# Shaping a minibinder against a mycobacterial methyltransferase domain

The starting design is a 65-residue minibinder with a helix and three strands, set against a methyltransferase domain protein from Mycobacterium. All structures and binding outcomes here are computed predictions, not measurements.

Target sequence: MDFDALYRGESPGPGIPPMTTPPWDTKAPKENVIAWQTGGWVHGEVLDIGCGFGDNAIYLAQHGHRVTAMDISPTALITAERRAADAGVDVRFAAADATTLDGYTDRFDTVIDSGMFHCLDDDGKRSYAAAVHRATRPGPPC

Starting design: SKEKFIDEFVKVLNEVKKSIDSKKPFDKELKLTDDDKNRSFTFFVRAGKDSDGLSPFFIMAHRKN

Structure prediction before any mutation:
Amino acid sequence: MDFDALYRGESPGPGIPPMTTPPWDTKAPKENVIAWQTGGWVHGEVLDIGCGFGDNAIYLAQHGHRVTAMDISPTALITAERRAADAGVDVRFAAADATTLDGYTDRFDTVIDSGMFHCLDDDGKRSYAAAVHRATRPGPPC
Amino acid sequence: SKEKFIDEFVKVLNEVKKSIDSKKPFDKELKLTDDDKNRSFTFFVRAGKDSDGLSPFFIMAHRKN
């Protein structure tokens, strides 16, 4: 499936009609994200991998978190930036490949991924794990 | 080590994929550690119903205190 074509309002693949918005676009944060924010699991520098239209990242920013939000689709990020501006929050958006996360080393305390990682093949999963390992901050000494 | 961290991370991702393929909810909490970088994370992984259907999700964080 071509997610950038889908975000452009084009057919994402054979037999799939164009859509005005993706089916997963609820224009609201996911219930799991709300639960983990409420439960105190989100802290420090936050990375949202595969942010799509940015609803989770915006929600976290509204609660005072420093959020970097990434998607491989530049088209999705155009909408995400507009939604962040409308909500009056500051989120760092970047077009990035989650399997490399170039330029991010020892940066993040919290990583969330809503729906992106299961799209990866075996090689992609390994690259993704290595990138997340590099991008996350070492813990305090024991 | 880094390699052990990666192996465990990928193992969990594959478990989530199996849950999605079998349409079974999945909810797992574990610690991922890498003693070489003195890092320890709580890794929550879930594949369960959300407002848009069965959706995989994870959060990985070390608690501040």

The binder's third strand pairs with the target's strand at Val111 and Asp113 through backbone hydrogen bonds. Its helix lies along the target's surface from Phe117 to His133, while its second strand reaches the target's Asn32, Trp36, Trp41 and Thr136. Each trial mutates the working design, which is initially this starting design.

## The binder's strands

Trial 1 puts tyrosine in place of Phe57 and leucine in place of Phe58, both on the third strand. In silico, affinity should barely change. Tyr57 keeps the target's Asn32, Trp36 and Ser114, trading Val33 and Ile112 for Lys30. The smaller Leu58 no longer reaches the target's Val111 or Tyr128 but preserves the strand pairing, which may explain the tolerance. Neither mutation is kept.

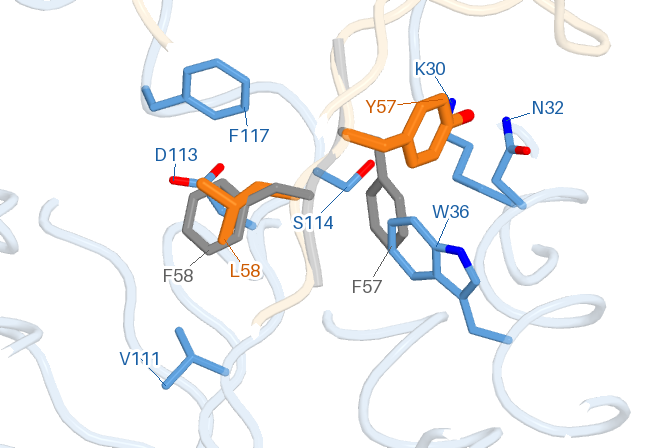
Tyrosine at 57 and leucine at 58 near the target's Asn32, Trp36 and Phe117, with old side chains gray, new ones orange and target residues blue. Only one of the repeated predictions is pictured each time, with dashes for its possible hydrogen bonds; the description keeps to bonds found in a majority of the models.

Once trial 2 has lysine in place of Arg46 and glutamate in place of Ala61, predicted affinity is about the same. Lys46, on the second strand, rests against the target's Asn32 without arginine's hydrogen bond. Glu61 gives up alanine's contact with the target's Thr110 and only grazes His43, Asp109 and Pro140, finding no partner for its charge. The working design stands.

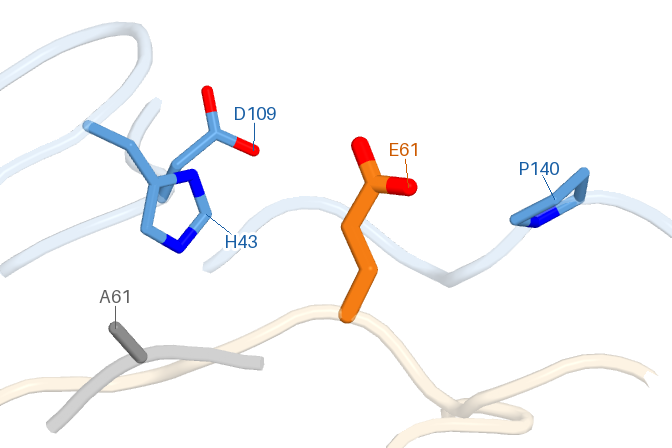
Glutamate in place of Ala61 near the target's His43, Asp109 and Pro140, with the old binder overlaid on the new pose.

For trial 3, histidine in place of Arg39 and phenylalanine in place of Met60, the prediction shows no real departure from the working design. Arg39 hydrogen-bonds to the target's Thr136, and histidine offers a similar polar link to the backbone of Thr136 and Arg137. Phe60 covers the target's Val111, Val132 and Thr136 just as methionine does. Both look like equivalent substitutes, and neither is retained.

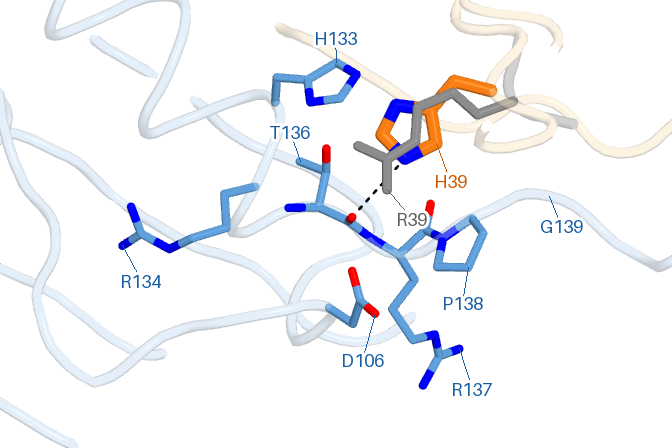
Histidine in place of Arg39 beside the target's His133, Thr136, Arg137 and Pro138.

## The helix and the neighboring sheet

Trial 4 tries phenylalanine in place of Leu13 on the helix and lysine in place of Arg63 in the tail. In silico, these should leave affinity much as it is. Phe13 holds the target's Phe117 and Lys125 but loses Tyr128, so the extra bulk finds no new partner. Lys63 lets go of the target's Trp41, suggesting that this contact is dispensable. Both are dropped.

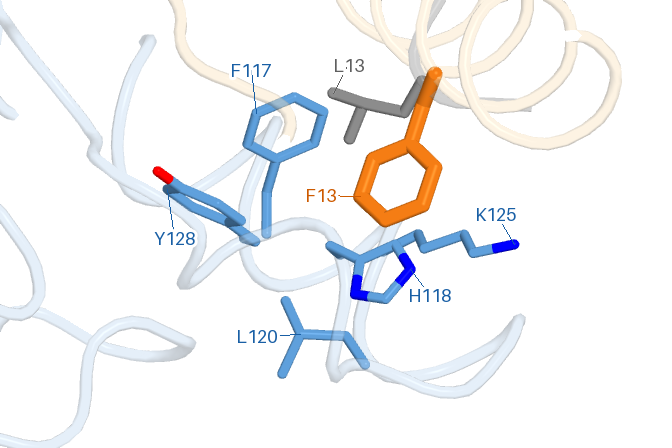
Phenylalanine in place of Leu13 among the target's Phe117, Lys125 and Tyr128.

With histidine in place of Phe5 and lysine in place of Phe44 in trial 5, affinity is expected to hold steady. His5 only brushes the target's His133, where phenylalanine sits firmly, and Lys44 keeps the target's Trp41 but loses Trp36. The binder shifts, bringing its Ile6 and Phe9 against that histidine, which may compensate. Neither mutation is adopted.

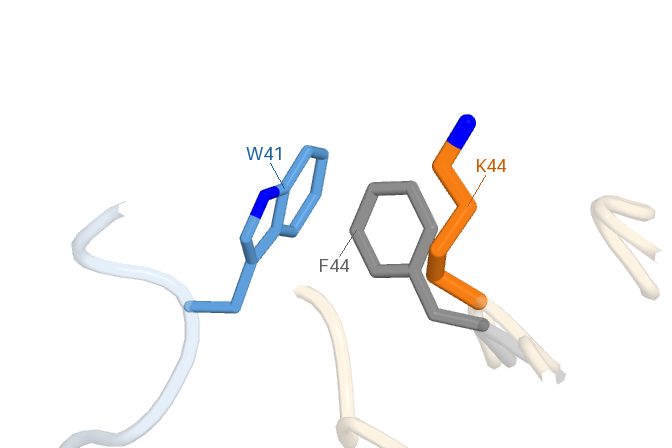
Lysine in place of Phe44 beside the target's Trp41, with the old binder overlaid on the new pose.

Trial 6 uses methionine in place of Leu13 and histidine in place of Phe58, and predicted affinity declines from that of the working design. The original residues both meet the target's Phe117 and Tyr128. Met13 retains only Phe117, while His58 turns toward the target's Lys30, Asn32 and Ser114 and loses its backbone bond to Asp113. Disruption of the hydrophobic cluster and strand pairing is a plausible cause, though the mutations cannot be judged separately. The pair is discarded.

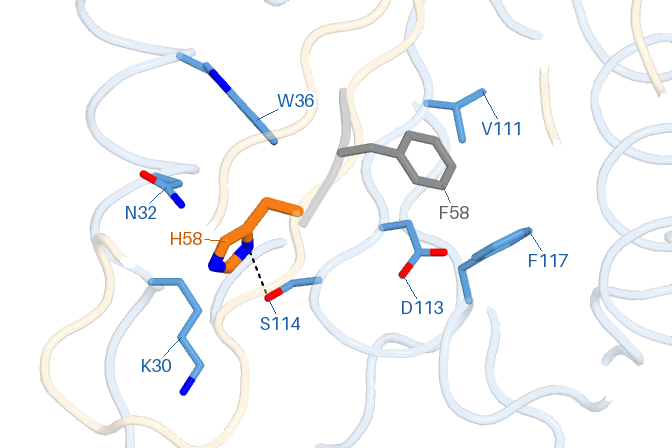
Histidine in place of Phe58, shown with the target's Lys30, Asn32, Asp113, Ser114 and Phe117.

Trial 7 places phenylalanine in place of Ile20, on the helix. In silico, this should raise affinity. Both side chains lie against the target's His118, but an aromatic ring probably offers the flat imidazole a broader surface. Elsewhere, the binder gains hydrogen bonds to the target's backbone at Arg137 and Gly139 and loses its salt bridge to Asp106, so the benefit may not be wholly local. Phe20 enters the working design.

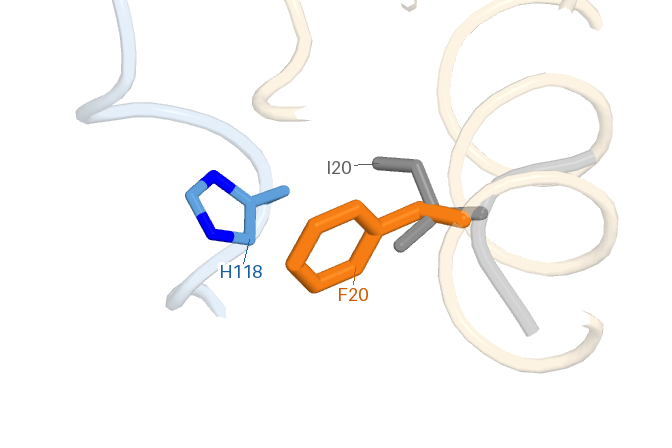
Phenylalanine in place of Ile20 against the target's His118.

Once trial 8 sets isoleucine in place of Leu32 and leucine in place of Phe43, modelled affinity is essentially unchanged. Neither position, on the binder's first and second strands, touches the target consistently before or after. Conservative changes here seem to matter little, and they are not kept.

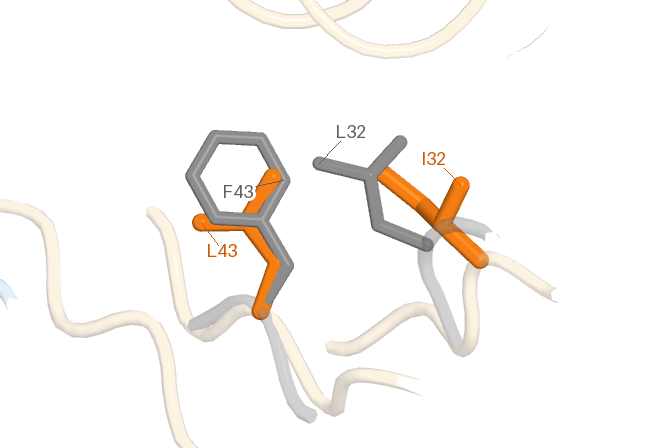
Isoleucine at 32 and leucine at 43, with no target residue close enough to draw.

Trial 9 combines tyrosine in place of Phe5, glutamine in place of Phe9 and tyrosine in place of Phe58. The prediction falls below the working design. Tyr5 still meets the target's His133, but Gln9 retains only Ala129, losing Tyr128 and Val132. Tyr58 keeps the strand pairing while losing the target's Val111 and Tyr128. Added polarity probably suits this hydrophobic patch poorly, although no single mutation is isolated. All are set aside.

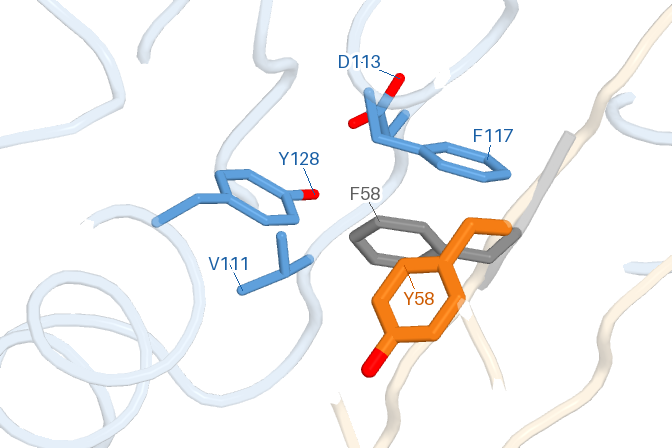
Tyrosine in place of Phe58 near the target's Val111, Asp113, Phe117 and Tyr128.

## The target's loop around Gly139

Trial 10 brings phenylalanine in place of Lys37 and leucine in place of Asn38, at the entry to the second strand. In silico, affinity should stay about level. Phe37 settles on the target's His133, which lysine only skims in the working design. Leu38 keeps the backbone pairing with the target's Gly139 but cannot make asparagine's side-chain hydrogen bond. Gain and loss may cancel, and the working design stays.

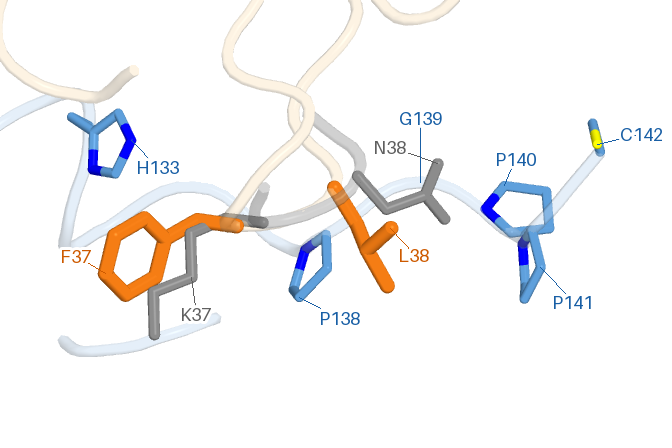
Phenylalanine at 37 and leucine at 38 near the target's His133, Pro138 and Gly139.

When trial 11 introduces isoleucine in place of Phe58 and arginine in place of His62, predicted affinity is higher. Ile58 keeps the target's Phe117 and the backbone bond to Asp113 but loses Val111 and Tyr128. Arg62 gives up histidine's contact with the target's His43, forms a salt bridge with Asp109, and hydrogen-bonds to the backbone of Arg137 and Gly139. That charge pairing may outweigh the nearby positive charge of Arg137, but the gain belongs to the pair. Both carry forward.

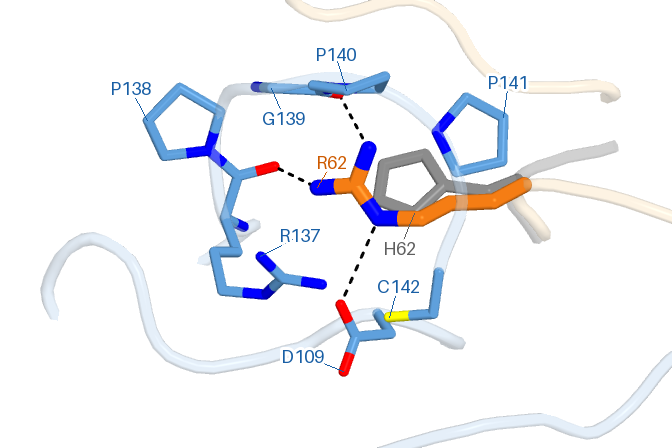
Arginine in place of His62 beside the target's Asp109, Arg137 and Gly139.

## The paired strand and the target's Asn32

Trial 12, with leucine in place of Ile58 and methionine in place of Ala61, is predicted to lose affinity relative to the working design. Leu58 keeps isoleucine's contacts and also rests on the target's Asp113, while Met61 extends from the target's Trp41 to His43. These additions do not explain the decline. The binder's Arg62 loses its hydrogen bond to the target's Arg137 backbone, though it gains one to Asp109. Neither mutation stays.

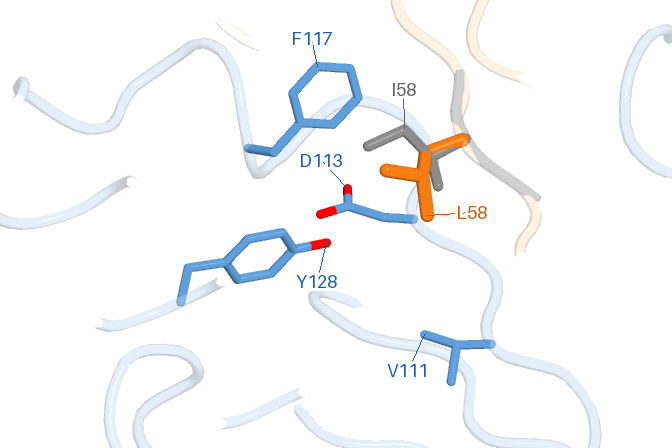
Leucine in place of Ile58 near the target's Val111, Asp113, Phe117 and Tyr128.

Trial 13 has serine in place of Gly48, phenylalanine in place of Ile58 and leucine in place of Met60. In silico, the combination should increase affinity. The restored Phe58 again reaches the target's Val111 and Tyr128. Leu60 keeps its backbone bond to Val111 but loses the target's Val132 and Thr136, and Ser48 just reaches the target's Asn32, which glycine does not. Refilling the hydrophobic patch is a reasonable explanation, though untested alone. All three join the working design.

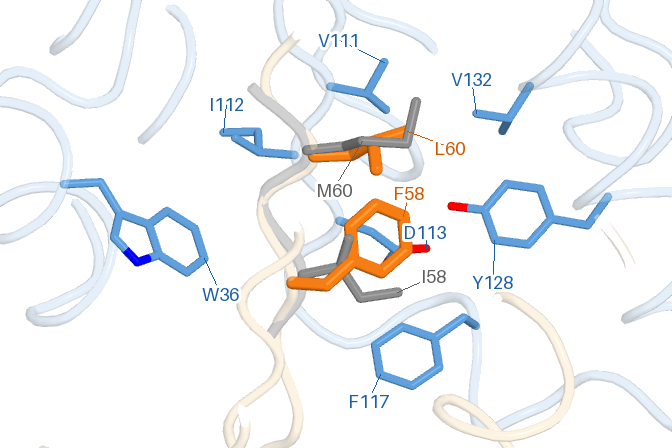
Phenylalanine at 58 and leucine at 60 near the target's Val111, Phe117, Tyr128 and Val132.

Once trial 14 puts glutamate in place of Asp50 and serine in place of Phe57, affinity is expected to rise. In its loop, Asp50 hardly reaches the target's Glu31. The longer glutamate lies against Lys30 and Glu31 and hydrogen-bonds to the backbone of Glu31 and Asn32, despite the like charge. Ser57 replaces a ring contact with a hydrogen bond to the target's Asn32, still touching Trp36 and Ser114. This partly polar site seems to suit the pair, and both are kept.

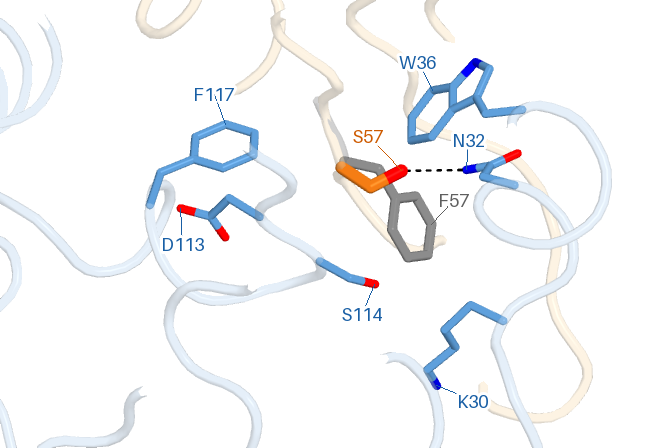
Serine in place of Phe57 near the target's Asn32, Trp36 and Ser114.

## Around the target's His133 and Trp36

Trial 15 combines leucine in place of Phe5, tyrosine in place of Ile6 and glutamine in place of Arg39. Predicted affinity drops far below that of the working design. Leu5 still contacts the target's His133, and Tyr6 leaves Arg126 for that same histidine. Arg39 by now makes a web of hydrogen bonds to the target's His133, Thr136 and Arg137, whereas Gln39 merely grazes Pro138. Losing this network is the likeliest cause, since histidine, tolerated earlier, keeps bonds here, but the helix mutations may contribute. None is retained.

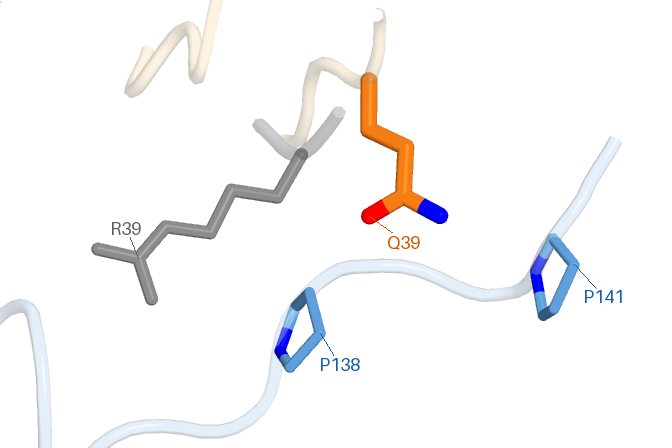
Glutamine in place of Arg39 near the target's Pro138 and Pro141, with the old binder overlaid on the new pose.

Trial 16 tests arginine in place of Lys37 and glutamate in place of Phe44. In silico, affinity should be little altered. Arg37 preserves lysine's salt bridge to the target's Asp106 and adds hydrogen bonds to the backbone of His133 and Thr136. Glu44 exchanges ring packing on the target's Trp36 for a hydrogen bond and still touches Trp41. The added bonds bring no clear predicted gain, so neither is kept.

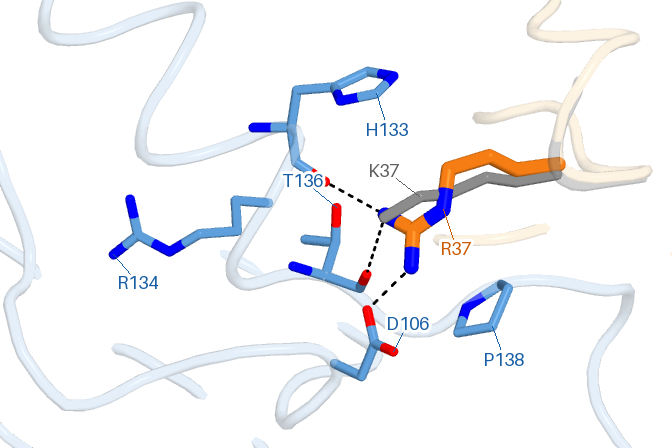
Arginine in place of Lys37 near the target's Asp106, His133 and Thr136.

## What the target asks of a binder

The best design comes from trial 14 and carries Phe20, Ser48, Glu50, Ser57, Leu60 and Arg62, with Phe58 restored. Its interface is modelled with confidence, and its predicted affinity is far above that of the starting design.

Final design: SKEKFIDEFVKVLNEVKKSFDSKKPFDKELKLTDDDKNRSFTFFVRASKESDGLSPSFILARRKN

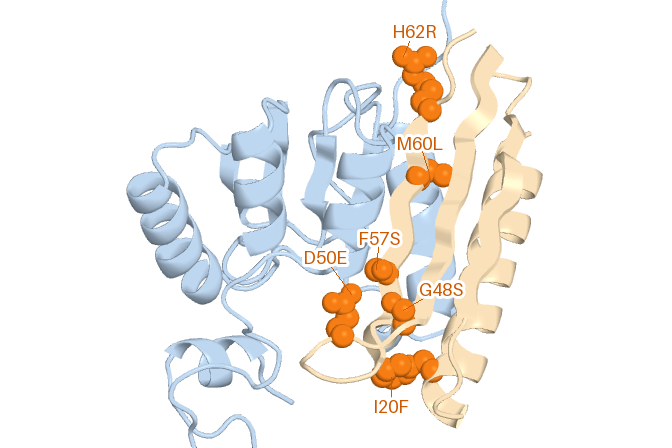
The final complex, with the target pale blue, the binder pale orange and side chains that differ from the start as orange spheres.

The predictions favor a binder strand paired with the target's Val111 and Asp113, with hydrophobic residues at binder positions 9, 13 and 58 covering the patch around the target's Phe117 and Tyr128. They also favor phenylalanine at 20 against the target's His118, the only gain traced to a single mutation.

Around that core, the predictions favor well-placed polar groups: arginine at 39 for the target's backbone near Thr136, arginine at 62 for its Asp109, and glutamate at 50 with serines at 48 and 57 for its Lys30 to Asn32 stretch. Binder positions 37 and 44 tolerate varied chemistry. The changes to avoid, judging from combined mutations, are polar side chains at 9 or 58 and any replacement at 39 that abandons its hydrogen bonds.